Scientist: The target is an ABM domain-containing protein from Bacteroidales. Its sequence is: MKKIVFPLLLGLILMAGCTHKTQTGQDDTIVIKSDMEDERTGDELKIVAIMTIKPEAIKEILPIFQTLVQGSQEEDGCISYNLHQDISDSTKFVMLEEWKSQAAIDYHNNTEHFKTFKEASKGMIERSEVSILKLVY

The starting design is a 79-residue minibinder: QYDFENMSVEEMFAAYLRLLKENNGDSESIADFFNQAIRALEKRGISKKEILKVQLDFLKALAKARAEAAKSKSSSFSQ

A model of the two together, with the target as the first chain:
Amino acid sequence: MKKIVFPLLLGLILMAGCTHKTQTGQDDTIVIKSDMEDERTGDELKIVAIMTIKPEAIKEILPIFQTLVQGSQEEDGCISYNLHQDISDSTKFVMLEEWKSQAAIDYHNNTEHFKTFKEASKGMIERSEVSILKLVY
Amino acid sequence: QYDFENMSVEEMFAAYLRLLKENNGDSESIADFFNQAIRALEKRGISKKEILKVQLDFLKALAKARAEAAKSKSSSFSQ
Repeated sequence: MKKIVFPLLLGLILMAGCTHKTQTGQDDTIVIKSDMEDERTGDELKIVAIMTIKPEAIKEILPIFQTLVQGSQEEDGCISYNLHQDISDSTKFVMLEEWKSQAAIDYHNNTEHFKTFKEASKGMIERSEVSILKLVY
Repeated sequence: QYDFENMSVEEMFAAYLRLLKENNGDSESIADFFNQAIRALEKRGISKKEILKVQLDFLKALAKARAEAAKSKSSSFSQ
């Protein structure tokens, strides 16, 4: 089957936010391809969730995390959702997330896969710290 | 030990429930079963949405089994 390949979004995201029904005079209406994708709105948020896992729970929590990642990546409001392990501290895991809006985060917090993660991981996490971040530069 | 390649989802779940009850909470065996069952389903080309449903059913059973075990330890003399 043919795969739909999306073009590189980084620089184009900045341009595309103004091509169609936008009122910027610099990004003209000559770009047709921007109606094929939703543009960034400026409401996007990143989450950094740092978790220290009890050493004896690491093997068991990995499939629990996998299920959370898989469910989260299917949400319409999820831009990215990936689990990382610190290369120097095997007990330290970081979820790096990007969401379309606060409403997307609120929806995520009420999903079955998020609630199941909380239940199944109970007692396995020693500490966690969550930062919700907006772009500055 | 388990013939994951030929087990139905129903058979996998039944075996998983038995493992949770009989294996005194050996978390390595429980995680290994989960990983192998889900990998076998992935190799069959079952949709991501269907696999997610199976994963969630497994994890809910795990959470329930551990809650029951914790209750049993604290209330084993409450008869």

Where does it sit?

Colleague: On a mostly helical surface. The target offers nonpolar contact at Pro63, Ile64, Thr67 and Thr116, alongside charged Lys59, Glu60, Glu112 and Glu119. All structures and outcomes here are computational estimates, not measurements.

Scientist: Each variant is compared with the parent sequence, the best design so far. What is the expected binding outcome of L56E?

Colleague: Probably greatly diminished binding. Leu56, in the binder's third helix, rests against target Thr67, Glu112, His113 and Thr116. Glutamate keeps only the His113 contact. It likely suffers both from lost packing and from bringing a negative charge near the target's Glu112.

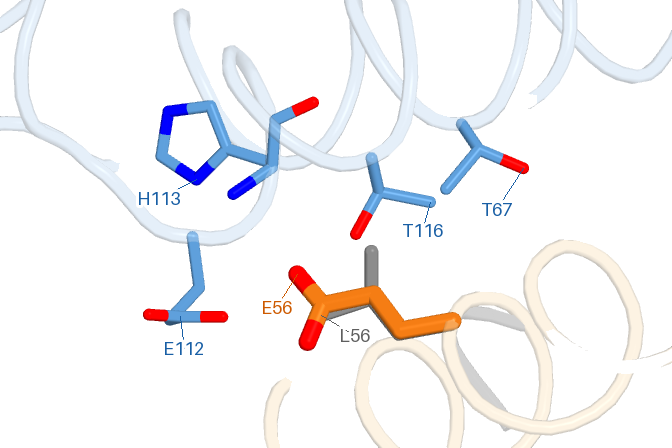
L56E is shown with the old side chain in gray, the new one in orange, and target Thr67, Glu112, His113 and Thr116 in blue. In every panel, a dashed line is a polar contact in that particular model; some don't hold up in repeat predictions, and the text doesn't count them.

Scientist: Does binding get worse or better with A31K, F34L and R66K together?

Colleague: Much worse, the prediction says. In the binder's second helix, Leu34 loses phenylalanine's contact with target Pro63, and Lys31 finds no stable partner. Binder Lys66 keeps the salt bridge to target Glu60 but loses arginine's packing there. Reduced packing is a plausible cause, though no single substitution can be blamed.

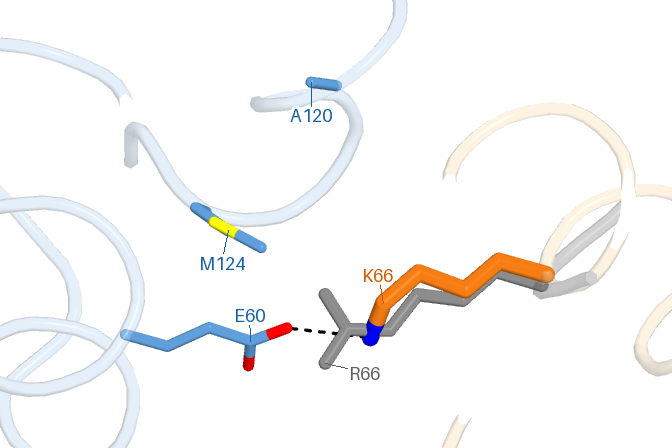
R66K is shown with target Glu60, Ala120 and Met124.

Scientist: With K43R, does the binder become less sticky?

Colleague: No, it is predicted to become stickier, so K43R joins the parent sequence. Neither lysine nor arginine at this second-helix position makes lasting contact with the target. Elsewhere, binder Arg66 gains a hydrogen bond to the backbone of target Ala120, but the contacts don't explain how the substitution helps.

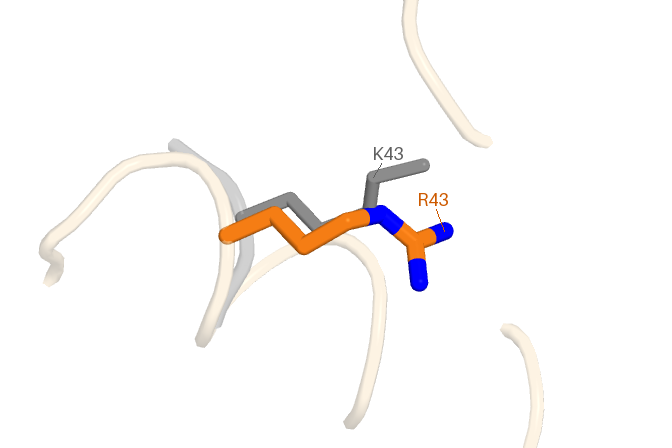
K43R is shown, with no target residue near enough to be drawn.

Scientist: Is the combination of I51T, L56W and L59F expected to enhance or reduce affinity?

Colleague: It is expected to reduce it sharply, and the binder has no reliable placement. Its Ile51 has no steady contact to lose, but its Leu56 and Leu59 both nestle against target Thr67 and Thr116. Two aromatic rings may be too bulky for that space.

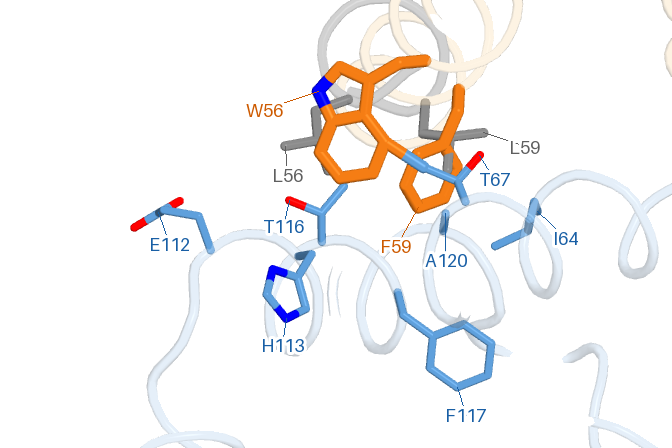
L59F and L56W are shown with target residues including Ile64, Thr67, His113 and Thr116.

Scientist: Claim: the A31I variant binds better than the parent sequence. Agree or disagree?

Colleague: Disagree; it is modelled to bind worse. Binder Ala31 only grazes target Lys59, Glu60 and Pro63, whereas isoleucine presses against Glu60. However, binder Glu28 stops packing against target Lys59, and binder Arg66 loses its bond to target Ala120. The branched side chain may unsettle the surrounding fit.

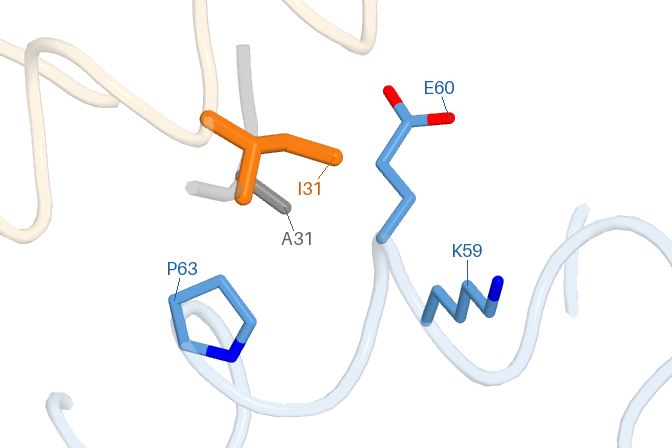
A31I is shown with target Lys59, Glu60 and Pro63.

Scientist: Is L56Q bad news for binding?

Colleague: Yes, very bad news in the prediction. Glutamine still reaches target Glu112 and His113 but loses Thr67 and Thr116. Since it is neutral, charge alone probably doesn't explain the earlier glutamate result. This position seems to need leucine's nonpolar fit against the two threonines.

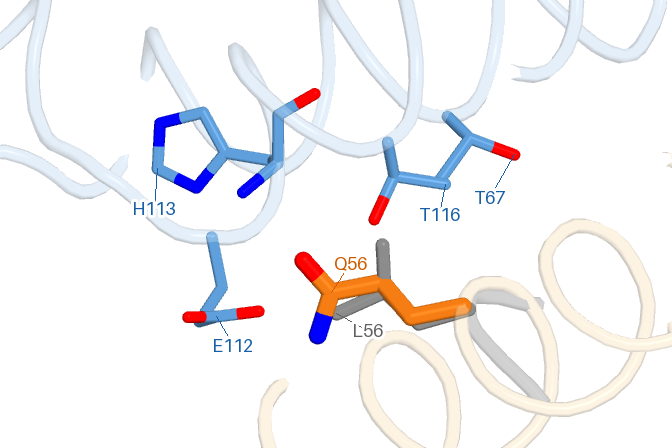
L56Q is shown with target Thr67, Glu112, His113 and Thr116.

Scientist: What outcome is expected from E28L, F34M and L59F?

Colleague: Probably much weaker binding. Binder Leu28 gives up the salt bridge and packing with target Lys59, while binder Met34 preserves contact with target Pro63. Binder Phe59 keeps target Ile64 and Thr67 but trades Thr116 for Pro63. Packing against target Glu112 also disappears. The lost charge pair and the altered fit could both contribute.

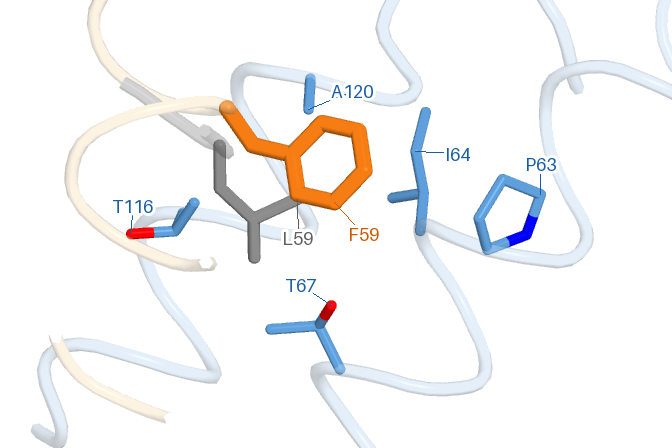
L59F is shown with target Pro63, Ile64, Thr67 and Thr116, with the old binder laid onto the new pose.

Scientist: Is binding worse or better with A31M, K60R and A63W?

Colleague: Most likely far worse, as computed. Binder Met31 adds packing against target Glu60 and Pro63, and binder Trp63 touches target Glu119 as alanine does. Binder Arg60 keeps the salt bridge to target Glu112 but loses lysine's packing. These contacts don't readily explain so large a drop.

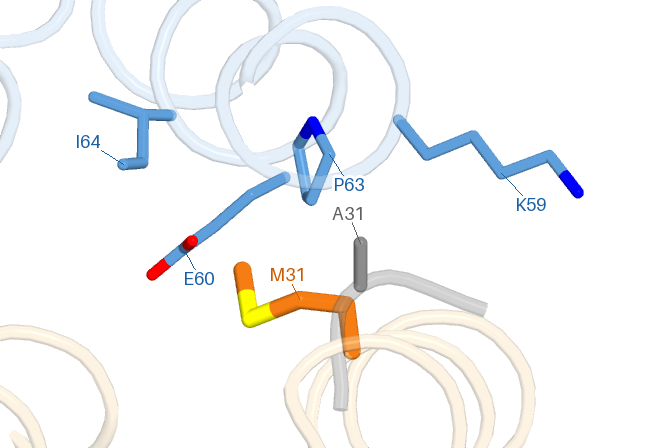
A31M is shown with target Lys59, Glu60, Pro63 and Ile64.

Scientist: Do N35D, Q55V and R66T make the binder less sticky?

Colleague: Yes, far less sticky by prediction, with no dependable bound arrangement. In the parent sequence, Asn35 only brushes the target, Gln55 hydrogen-bonds to target Gln70, and Arg66 engages target Glu60 and the backbone of Ala120 and Lys122. Valine's side chain cannot hydrogen-bond, and threonine lacks arginine's reach and charge, so those links are presumably lost.

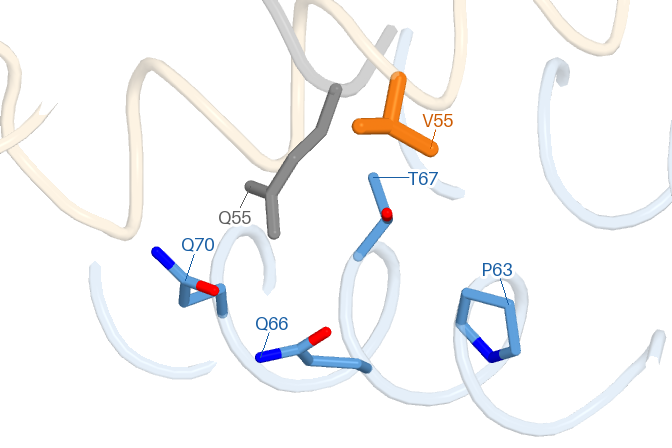
Q55V is shown with target Pro63, Gln66, Thr67 and Gln70, with the variant laid onto the earlier design's pose.

Scientist: Claim: Q55L, L59M and A63L together improve on the parent sequence. Agree or disagree?

Colleague: Disagree; predicted binding is much worse. Binder Met59 adds contact with target Pro63, and binder Leu63 with target Ala120, but binder Leu55 loses the hydrogen bond to target Gln70. The binder also shifts, breaking its Glu28 salt bridge to target Lys59. Extra nonpolar contact apparently doesn't compensate.

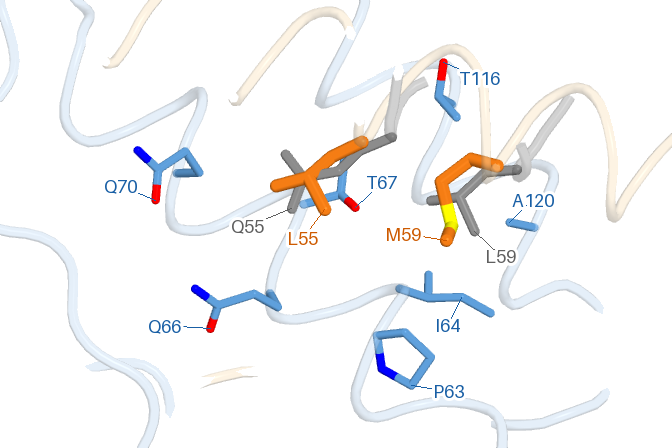
L59M and Q55L are shown with target residues including Pro63, Ile64, Thr67, Gln70 and Thr116.

Scientist: Are E28Y, L56Y and R66K bad news for binding?

Colleague: Yes, a large loss is expected. Binder Tyr56 gains a hydrogen bond to target His113 but loses packing with Glu112 and Thr116. Binder Tyr28 and Lys66 lack their predecessors' salt bridges to target Lys59 and Glu60. One new hydrogen bond seems a poor exchange for all that.

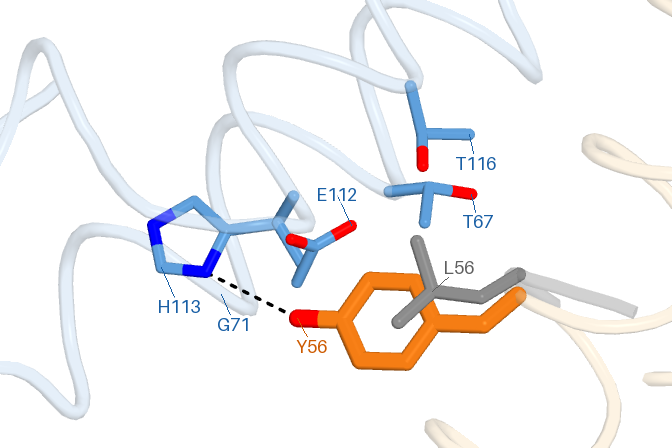
L56Y is shown with target Thr67, Gly71, Glu112, His113 and Thr116.

Scientist: What is the expected outcome of E28D?

Colleague: Probably about unchanged binding, so the parent sequence stays. The shorter aspartate still lies against target Lys59, though without the salt bridge. That suggests the bridge itself is dispensable, at least while an acidic side chain remains in contact.

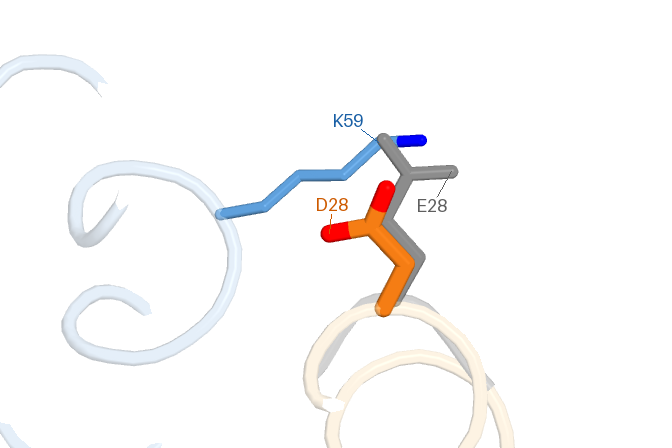
E28D is shown with target Lys59.

Scientist: Does binding get worse or better with I51T, Q55Y and L56Y?

Colleague: Much worse is the prediction, and the placement is too uncertain to describe new contacts. Binder Gln55 and Leu56 both lean on target Thr67 in the parent sequence, so adjacent tyrosines may crowd that surface. A contribution from I51T can't be excluded.

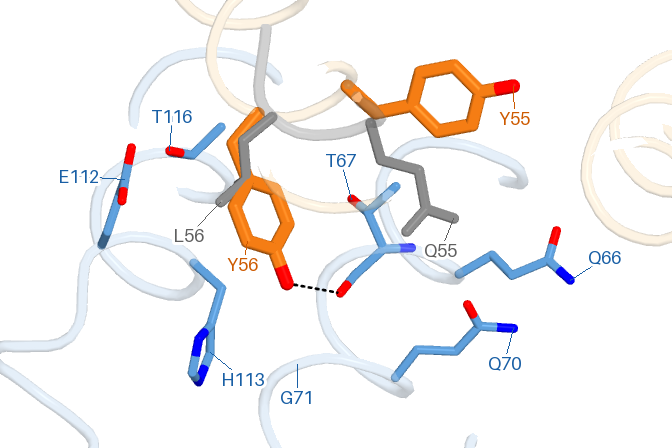
L56Y and Q55Y are shown with target residues including Thr67, Gln70, His113 and Thr116.

Scientist: With A31G, L52I and K60E, does the binder become less sticky?

Colleague: Yes, it is modelled as far less sticky. Binder Ile52 keeps contact with target Gly71 and adds Gln70, while binder Gly31 hardly meets the target. K60E removes the salt bridge and packing with target Glu112. Repulsion between the acids is a plausible cause, though glycine could also destabilize the second helix.

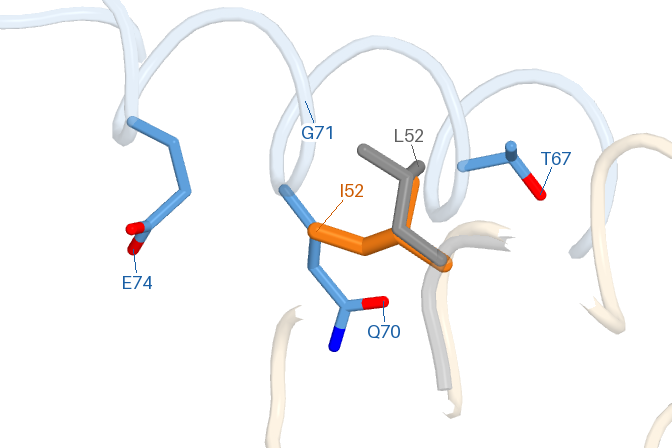
L52I is shown with target Thr67, Gln70, Gly71 and Glu74.

Scientist: Is E42Q expected to be affinity-enhancing or affinity-reducing?

Colleague: It is expected to be neither, and the parent sequence stays. Glu42, in the binder's second helix, skims target Gln66 and Gln70, and glutamine skims only Gln70. Charge seems to matter little at this fringe position.

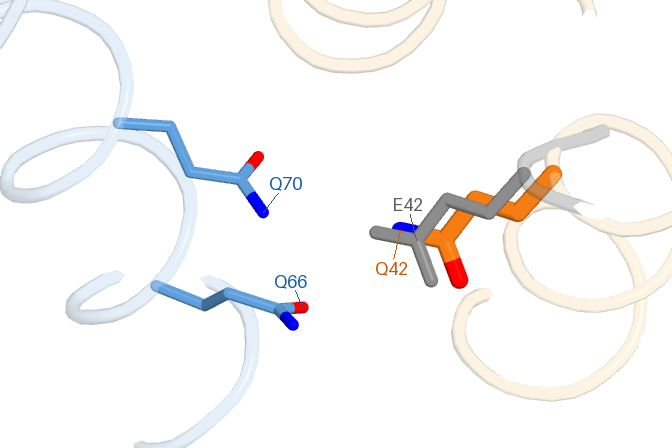
E42Q is shown with target Gln66 and Gln70.

Scientist: Claim: the variant with E42Q, L62K and A63I binds better than the parent sequence. Agree or disagree?

Colleague: Agree, it is predicted to bind better, and all three are kept. Binder Leu62 scarcely reaches target Glu60 and Ile64, whereas lysine lies against Glu60 and forms a salt bridge. Binder Ile63 extends alanine's contact with target Glu119 to Ala120, and binder Arg66 gains a hydrogen bond to the target's Glu119 backbone. Since E42Q alone is neutral, the other two probably supply the gain, but their shares can't be separated.

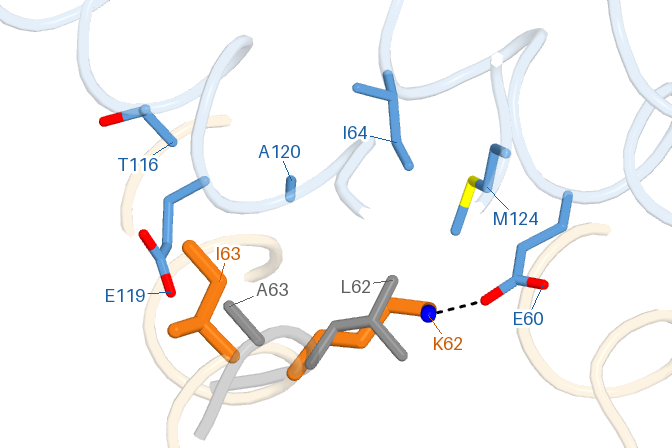
A63I and L62K are shown with target residues including Glu60, Ile64, Glu119 and Ala120.

Scientist: Which design is best overall?

Colleague: The one carrying E42Q, K43R, L62K and A63I. It is predicted to bind better than the start, with a confidently modelled interface. Its sequence is: QYDFENMSVEEMFAAYLRLLKENNGDSESIADFFNQAIRALQRRGISKKEILKVQLDFLKAKIKARAEAAKSKSSSFSQ

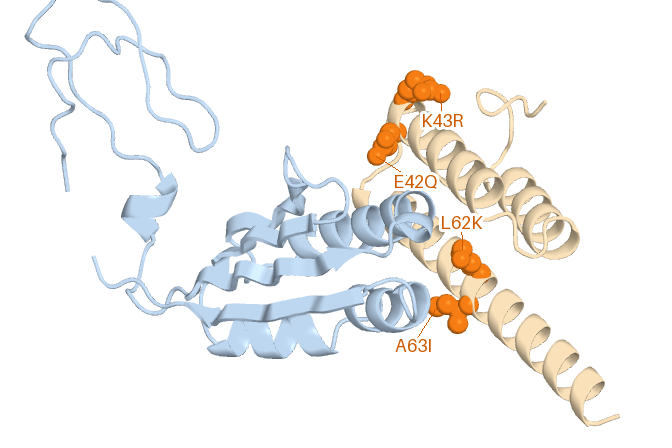
The final complex is shown with the target in pale blue, the binder in pale orange, and side chains that differ from the start as orange spheres.

Scientist: So what does this target want from a binder?

Colleague: The predictions favor leucines at binder positions 56 and 59, covering target Thr67 and Thr116, with binder Phe34 and a small Ala31 against target Pro63. Around them, they favor complementary charges: an acid at binder position 28 for target Lys59, and binder Lys48, Lys60 and Lys62 for target Glu74, Glu112 and Glu60, respectively. Binder Gln55 hydrogen-bonds to target Gln70, while binder Ile63 and Arg66 meet target Glu119 and Ala120 through packing and backbone hydrogen bonds. Binder Arg43 is favored for unclear reasons.

The clearest things to avoid in the binder are glutamate or glutamine at 56 and isoleucine at 31. The predictions also disfavor variants with aromatic rings at 55, 56 or 59, an acid at 60, or a replacement for Arg66, though that evidence comes only from combined substitutions.